# Fitting a minibinder to the lipoprotein syc1174_c

A tryptophan on a β-strand is the landmark of this site on syc1174_c, an uncharacterized lipoprotein from *Synechococcus* sp. Helices and loops make up the rest of the surface facing a 112-residue minibinder. All structures and binding effects here are computed, not measured, and may be mistaken.

Target sequence: CAVGGYAGDALPLARAIASVSDRLITHPNVMNGASLYWPLPNVAYVEGYALDRFAAGDWQLQPVHCNRIGLLLDAAIEPELRIRHQQVAEAAQATLGLSVTAAVITDAPLGVTLRQADSGSTWGTIDRPDSLLRAADQLLKAGCEAIAVIARFPDDPGAIALQDYRQGQGVDPLAGAEAVISHLIVREFQVPCAHAPALQPLPLDASISPRSAAEELGHTFLPCVLAGLSRAPRYRSATESIAESIRPESVDVVIAPETAIGGPGILHWAARGIPILAVAENRSTLDLRPVDLGVPVQHLQTHLEAVGWLAAYKAGLDPAALSPGDRRLSYLNHSVQQATSG

Starting binder: SPEKVKELKEKIEEALKKAEELAKYGSREELKKLAEEIAKLLAEALALELGVKVEVDVTVDGNRIKILIYVTVDGKRKMYFIVVEADDPEKLAERILLFIAELLKELKEELE

Predicted complex (target, then binder):
């Protein structure tokens, strides 16, 4: 799972991993902003709540060729900005070959607010979460298979935190609210969902981080969301018998930042005995310290090492054979090393 | 019910003391469980104070804990959320407490 939320932050990594994998299942923060620039046919976009359900063994993933995407538009969006998002969706359909088949405006303004608590945490509200859910239901009844939510976000959501993010510091204060919105849809309806906030254009900033600027290049945030949803696998109950599904048992390797190793998703993978590559290089603004959880992970310093590990694994090698040093046999019936190493 | 409020206050104080202990030795799984415990206790206290229906949903996403609190007033459900960093159990408890206190203040003003 990716941390940090920068658009394009992980696309070079995702391309490298995909080149040495048969299939890559990945989180929106890895692919979301980057999907516009470089489509990856063997990469599956899975929303964070759904990825957690998959790791837990509650859900399986059904690959698709193309989803019928529905647009869910917040009633709070001003008419000019709404027309802009309609134009972007139609342009993405025309130029990327996506299927965007229906749109619904919510029956009430969603009332998304964001603020920064005295503690530095980001708080928020959604005044009308049921209006969101009703709109999603309408799209699904109309035959849509994935939902792109466009909620009107405050243009200045705790200015210090957003400004820090644009300068390459901290975490995106919008990302939490975006994840909450997609979470609500995925939990209620079990369909692929992603969120592109509706904002007025951000002011020009000569010192903007290039990775933050990449999120702003799409004129809105919607095109990459649509690209990701177009081929997002469907979420199915693990108890269903589905041919050609992706089940947790078929996952060969998990790659995660070292700072995320203690999460429940990673513990589920460890319990299955799947190799877990913990990469120290992943950038995070959080000062989190690894704790010894007794989880058998392979610690790597760089993402290049993770790519190399996968290349060796795919070639049928034990990746440990590439490490310097000799590996000695361990006899199960007693220790002979004292007698032989003498 | 003043006796239930006192009982909840005592449970919240016990959870805060546990947070201090976990600050030295806790895992992220224990932090998630602590966050769930504190959020549910505070939400129950909020429901008793205001006489409203409150629901809590807590999830973990990498290094972040998402706490969703639904408050239903006159059949209309509104959601409040906080995204907290799982970096310090004591700070986590303080952040949740401040969030609930502010929520109580806002809801009291709306119920006037």
């Amino acid at each position: 799972c990716a941390v940090g939320g920068y658009a394009g932050d992980a696309l070079p990594l995702a391309r490298a991993i995909a080149s040495v994998s048969d299939r890559l299942i990945t989180h929106p923060n890895v692919m979301n902003g980057a999907s516009l620039y470089w489509p990856l046919p063997n990469v599956a976009y899975v929303e964070g709540y759904a990825l957690d359900r998959f790791a837990a063994g509650d859900w399986q993933l059904q690959p698709v060729h193309c989803n019928r995407i529905g647009l869910l538009l917040d009633a709070a969006i001003e008419p000019e900005l709404r027309i802009r998002h309609q134009q972007v969706a139609e342009a993405a359909q025309a130029t990327l070959g996506l299927s965007v088949t229906a749109a619904v405006i919510t029956d009430a303004p969603l009332g998304v607010t964001l603020r920064q608590a005295d503690s530095g945490s980001t708080w928020g509200t959604i005044d009308r979460p049921d209006s969101l859910l009703r709109a999603a239901d309408q799209l699904l009844k109309a035959g849509c298979e994935a939902i792109a939510v466009i909620a009107r976000f405050p243009d200045d959501p705790g200015a210090i935190a957003l400004q820090d993010y644009r300068q390459g510091q901290g975490v995106d204060p919008l990302a939490g609210a975006e994840a909450v919105i997609s979470h609500l849809i995925v939990r209620e309806f079990q369909v692929p969902c992603a969120h592109a906030p509706a904002l007025q254009p951000l002011p020009l900033d000569a010192s903007i981080s290039p990775r933050s600027a990449a999120e702003e290049l799409g004129h809105t945030f919607l095109p990459c969301v649509l690209a990701g949803l177009s081929r997002a696998p469907r979420y199915r109950s693990a108890t269903e018998s589905i041919a050609e599904s992706i089940r947790p048992e078929s996952v060969d390797v998990v790659i995660a930042p070292e700072t995320a190793i203690g999460g429940p998703g990673i513990l589920h993978w460890a319990a299955r005995g799947i190799p877990i590559l913990a990469v120290a290089e992943n950038r995070s603004t959080l000062d989190l310290r690894p704790v010894d959880l007794g989880v058998p992970v392979q610690h790597l310093q760089t993402h290049l090492e993770a790519v190399g590990w996968l290349a060796a694994y795919k070639a049928g090698l034990d990746p440990a054979a590439l490490s310097p040093g000799d590996r000695r046999l361990s006899y199960l019936n007693h220790s002979v090393q004292q007698a032989t190493s003498g | 019910s003043p006796e239930k409020v006192k009982e909840l206050k005592e449970k919240i104080e016990e959870a805060l003391k546990k947070a201090e202990e976990l600050a030295k030795y806790g895992s992220r799984e224990e932090l998630k469980k602590l966050a769930e415990e504190i959020a549910k206790l505070l939400a129950e206290a909020l429901a008793l104070e205001l006489g409203v229906k409150v629901e809590v949903d807590v999830t973990v996403d990498g290094n972040r804990i998402k706490i969703l609190i639904y408050v239903t007033v006159d059949g209309k459900r509104k959601m409040y959320f906080i995204v907290v960093e799982a970096d310090d159990p004591e700070k986590l408890a303080e952040r949740i407490l401040l969030f609930i206190a502010e929520l109580l203040k806002e809801l009291k003003e709306e119920l006037e």

Each mutant is built on and compared with the reference, the best design so far, which is initially the starting binder.

## Y70D and R77N

What do Y70D in binder strand 2 and R77N in strand 3 do? Predicted affinity holds steady, and neither is kept. Asp70 replaces tyrosine's hydrogen bond to target Arg187 with a salt bridge but gives up contact with Leu184. Asn77 loses the salt bridge to target Asp130, so gains and losses may cancel.

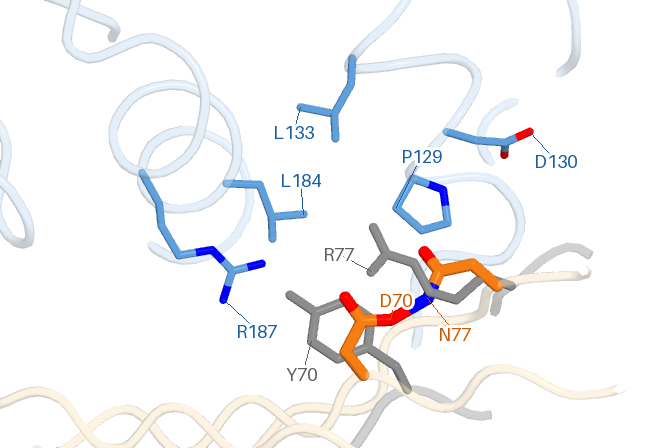
Y70D and R77N near target Asp130, Leu184 and Arg187, with old side chains gray, new ones orange and target residues blue. Each close-up shows one of several predicted models, with close polar atoms joined by dashes; the text follows the consensus of the predictions, so the two can differ.

## L98H

How does L98H in binder helix 3 fare? It comes out level in the prediction and is set aside. The side chain trades contact with target Ser119 for contact with Trp123, apparently an even exchange.

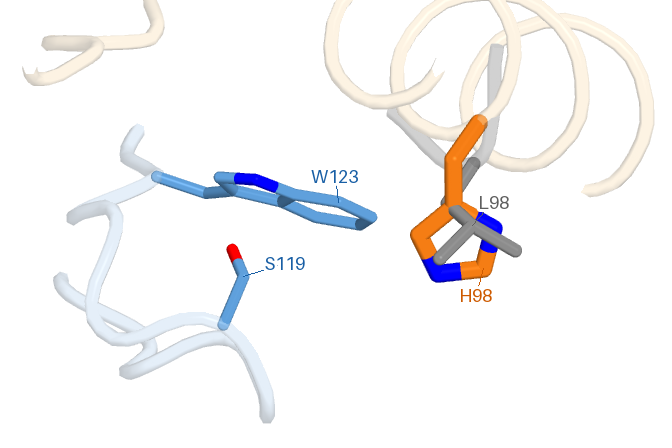
L98H beside target Ser119 and Trp123.

## Y25E and L98E

What if L98E is paired with Y25E in a binder loop? Predicted affinity increases, and this mutant becomes the reference. Where leucine only rested against target Ser119, Glu98 hydrogen-bonds to that serine and to the backbone of Asp118 and Ser119, despite the aspartate's like charge. Binder position 25 has no lasting target contact before or after, so Glu98 is the likelier contributor, though it is not tested alone.

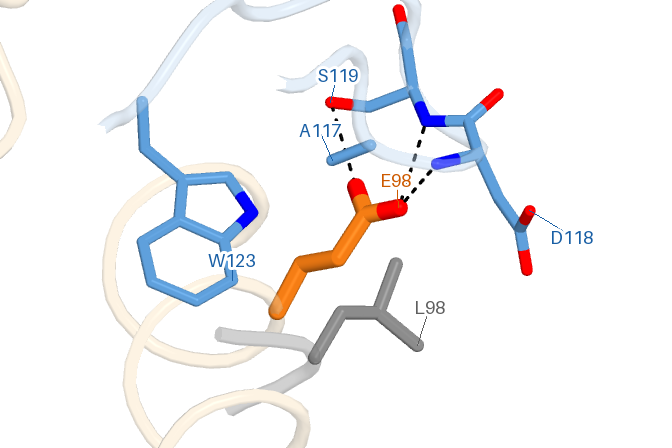
L98E with target Ala117, Asp118 and Ser119.

## M79I and F81T

What follows from M79I and F81T in binder strand 3? The mutant is a far poorer predicted binder and is dropped. In the reference, Met79 and Phe81 pair backbone to backbone with target Ile126 and Gly124, while their side chains cover a nonpolar patch including Leu114, Val180 and Leu184. The mutant cannot be placed reliably on the target. Shorter, β-branched side chains may leave this patch unfilled, but either mutation could be responsible.

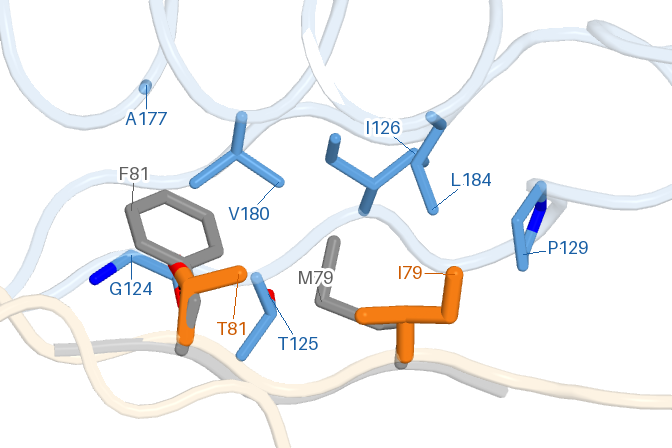
M79I and F81T near target Gly124, Ile126, Val180 and Leu184.

## D61N and M79V

How about M79V with D61N in binder strand 1? Predicted affinity hardly moves, so the reference stays. Val79 keeps the backbone bond to target Ile126 and contact with Pro129, but no longer reaches Val180 or Leu184. Asn61 adds a hydrogen bond to the backbone of target Gly48, which may compensate.

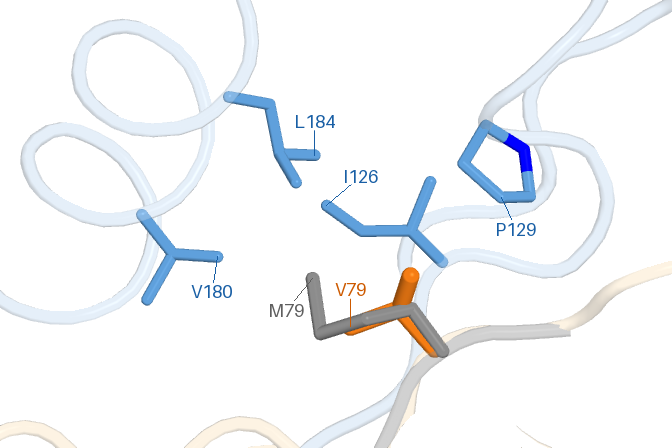
M79V with target Ile126, Pro129, Val180 and Leu184.

## T59F and M79L

And M79L with T59F in binder strand 1? The pair comes out slightly ahead in the prediction and is carried forward. Leu79 preserves the backbone bond and, unlike valine, lies against target Ile126 and Leu184 as well as Pro129. Phe59 only grazes target His183, whereas threonine touched both His183 and Tyr49. A salt bridge also appears between binder Glu102 and target Arg115, but the gain cannot be assigned to either mutation.

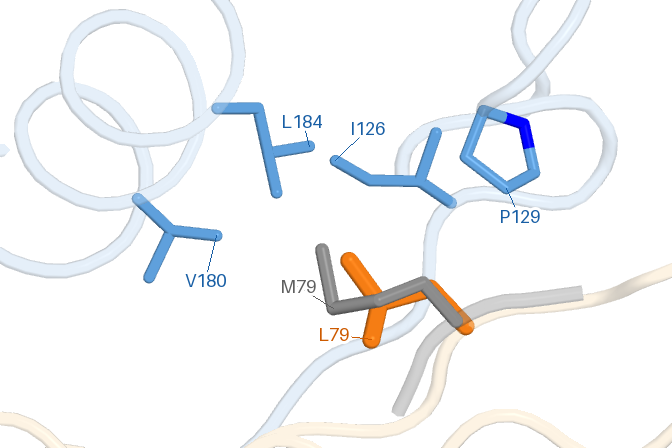
M79L with target Ile126, Pro129 and Leu184.

## R28V

What does R28V do in binder helix 2? Predicted affinity is essentially unchanged, and arginine stays. Valine keeps contact with target Gly262 and exchanges Leu288 and Leu293 for Gly263.

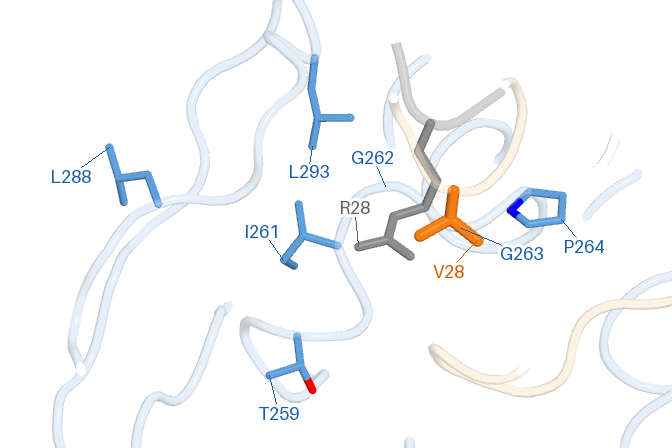
R28V near target Gly262, Gly263, Leu288 and Leu293.

## R28W

How does R28W compare? It ties with the reference in the prediction and is not kept. Tryptophan leaves the target leucines that arginine touched, covers target Gly262 through Pro264 and hydrogen-bonds to the Gly262 backbone. Contacts lost elsewhere, including binder Lys78 with target Thr125, may offset this.

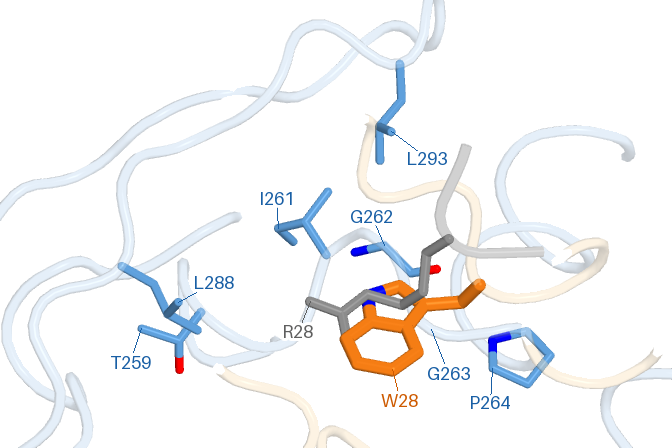
R28W beside target Gly262, Gly263 and Pro264.

## R28I

Where does R28I land? It is a comparable predicted binder, leaving the reference in place. Of arginine's target partners, isoleucine retains only Gly262, suggesting that the contacts with the two leucines are dispensable.

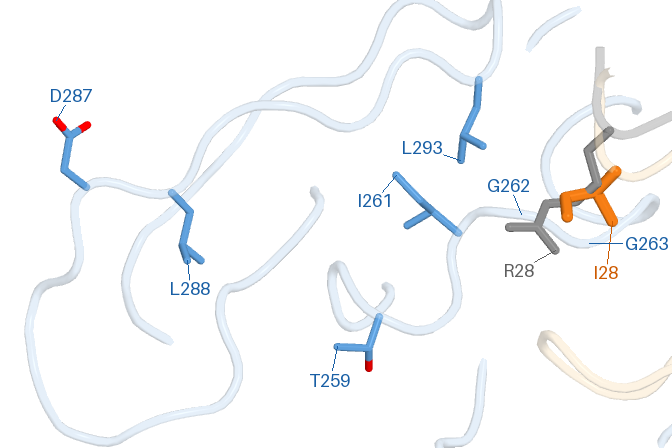
R28I near target Gly262, Leu288 and Leu293.

## R28L

What comes of R28L? Predicted affinity increases slightly, and Leu28 joins the reference. Like valine, leucine touches target Gly262 and Gly263, so its own contacts do not explain the edge. Its binder neighbor Glu29, however, gains a backbone hydrogen bond with target Gly262 and contact with Pro264. Leucine may let the helix settle better against this loop.

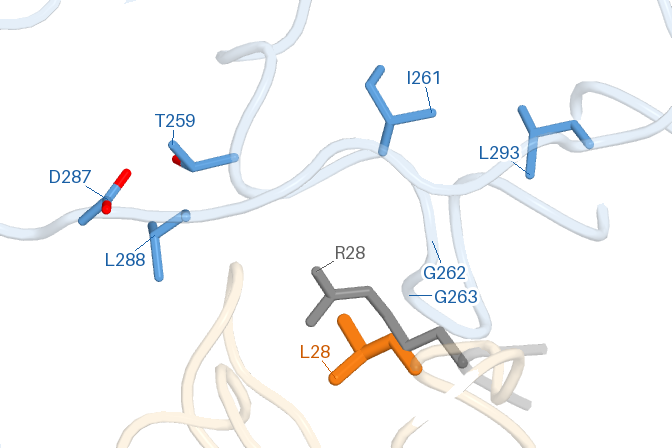
R28L beside target Gly262 and Gly263.

## Y80T, I82H and V83N

How does binder strand 3 respond to Y80T, I82H and V83N? The mutant comes out behind in the prediction and is discarded. All three positions still touch the target strand, and Asn83 keeps the backbone bond to target Thr122, but valine's contact with Gly176 is gone. Binder Leu79 and Phe81 also lose target Leu184 and Leu114, respectively. A more polar strand may sit less snugly, though the three effects are not separated here.

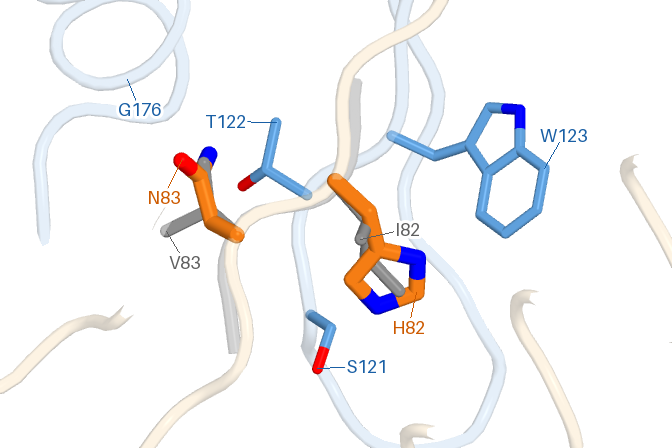
I82H and V83N near target Ser121, Thr122, Trp123 and Gly176.

## D57W, K66Y and E98F

What happens with D57W in binder strand 1, K66Y in strand 2 and E98F in helix 3? This is a better predicted binder, and all three are retained. Trp57 gives up aspartate's hydrogen bond to target His183 and salt bridge to Arg187, instead lying against both, plus Tyr49 and Leu184. Tyr66 covers target Gly176, Ala179 and Val180, a surface lysine only brushed. Phe98 adds target Ala117 to the contact that glutamate makes with Trp123 in the reference. Burying more nonpolar surface plausibly explains the gain, which belongs to the three as a group.

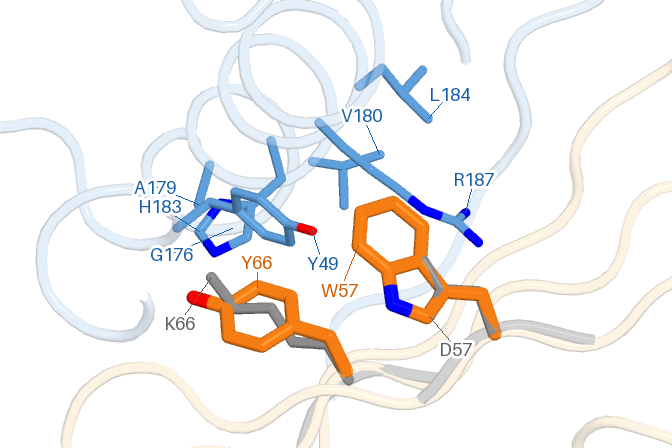
D57W and K66Y with target Tyr49, Ala179, Val180, His183 and Arg187.

## G62F and F98W

What is the effect of G62F in a binder loop together with F98W? Predicted affinity stays about the same, and neither is adopted. Phe62 reaches target Ala2, His27 and Pro257, where glycine only skimmed Ala260, while Trp98 has the same partners as phenylalanine. The contacts do not show why the added surface brings no benefit.

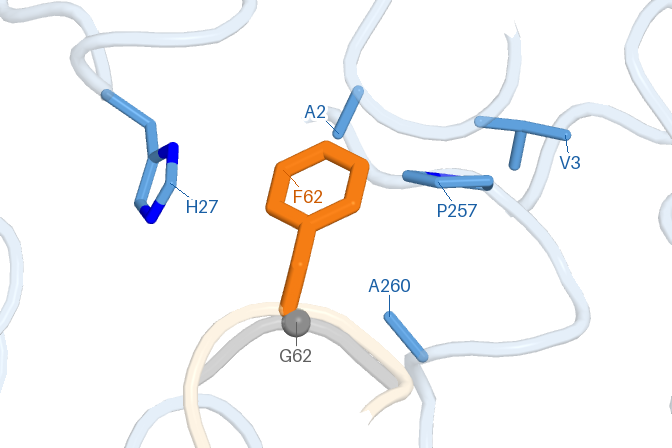
G62F near target Ala2, His27 and Pro257.

## Y80T

What does Y80T do on its own? Predicted affinity decreases slightly, so tyrosine remains. Both side chains touch target Thr125, but binder Phe81 again loses target Leu114, as in the triple mutant containing Y80T. Tyrosine may help hold its neighbor in position.

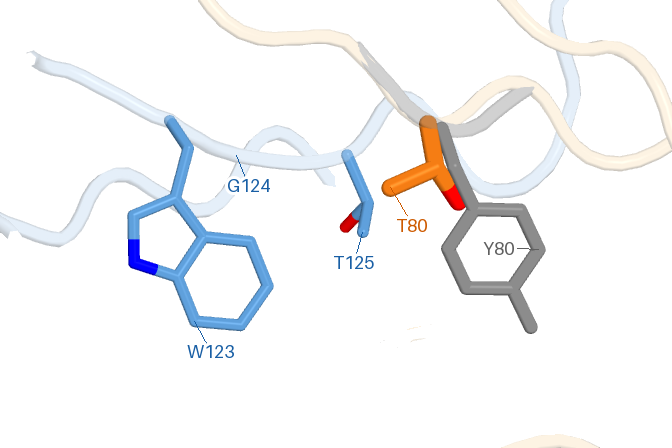
Y80T beside target Trp123, Gly124 and Thr125.

## What this target asks of a binder

The best design carries Y25E, R28L, D57W, T59F, K66Y, M79L and L98F. It is a far better predicted binder than the start, with a confidently modelled interface.

Final binder: SPEKVKELKEKIEEALKKAEELAKEGSLEELKKLAEEIAKLLAEALALELGVKVEVWVFVDGNRIYILIYVTVDGKRKLYFIVVEADDPEKLAERILFFIAELLKELKEELE

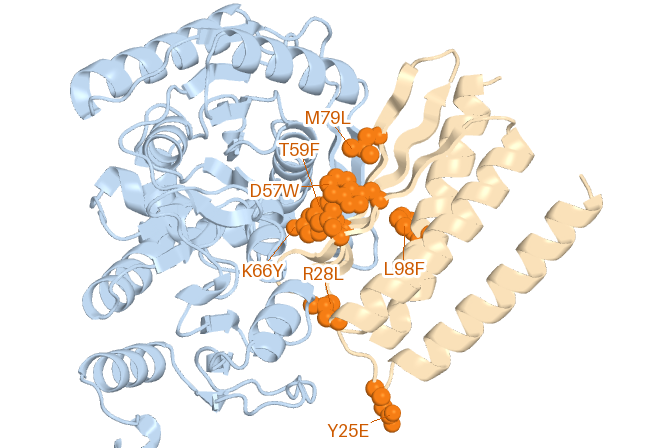
The final complex, with the target pale blue, the binder pale orange and side chains that differ from the start as orange spheres.

The predictions favor a binder strand whose positions 79, 81 and 83 form backbone hydrogen bonds with target Ile126, Gly124 and Thr122. Hydrophobic side chains suit it: leucine or methionine at 79, phenylalanine at 81 and valine at 83, with Tyr80 and Ile82 between them.

Around this core, they favor aromatic residues, as a set, at binder positions 57 and 66 against the target helix bearing His183, and at 98 beside target Trp123. Leucine has a small edge at binder position 28, facing the target's glycine-containing loop.

They chiefly disfavor making the paired strand smaller and more polar, especially at positions 79 and 81 together. Extra bulk alone, such as tryptophan at 28, brings no predicted gain.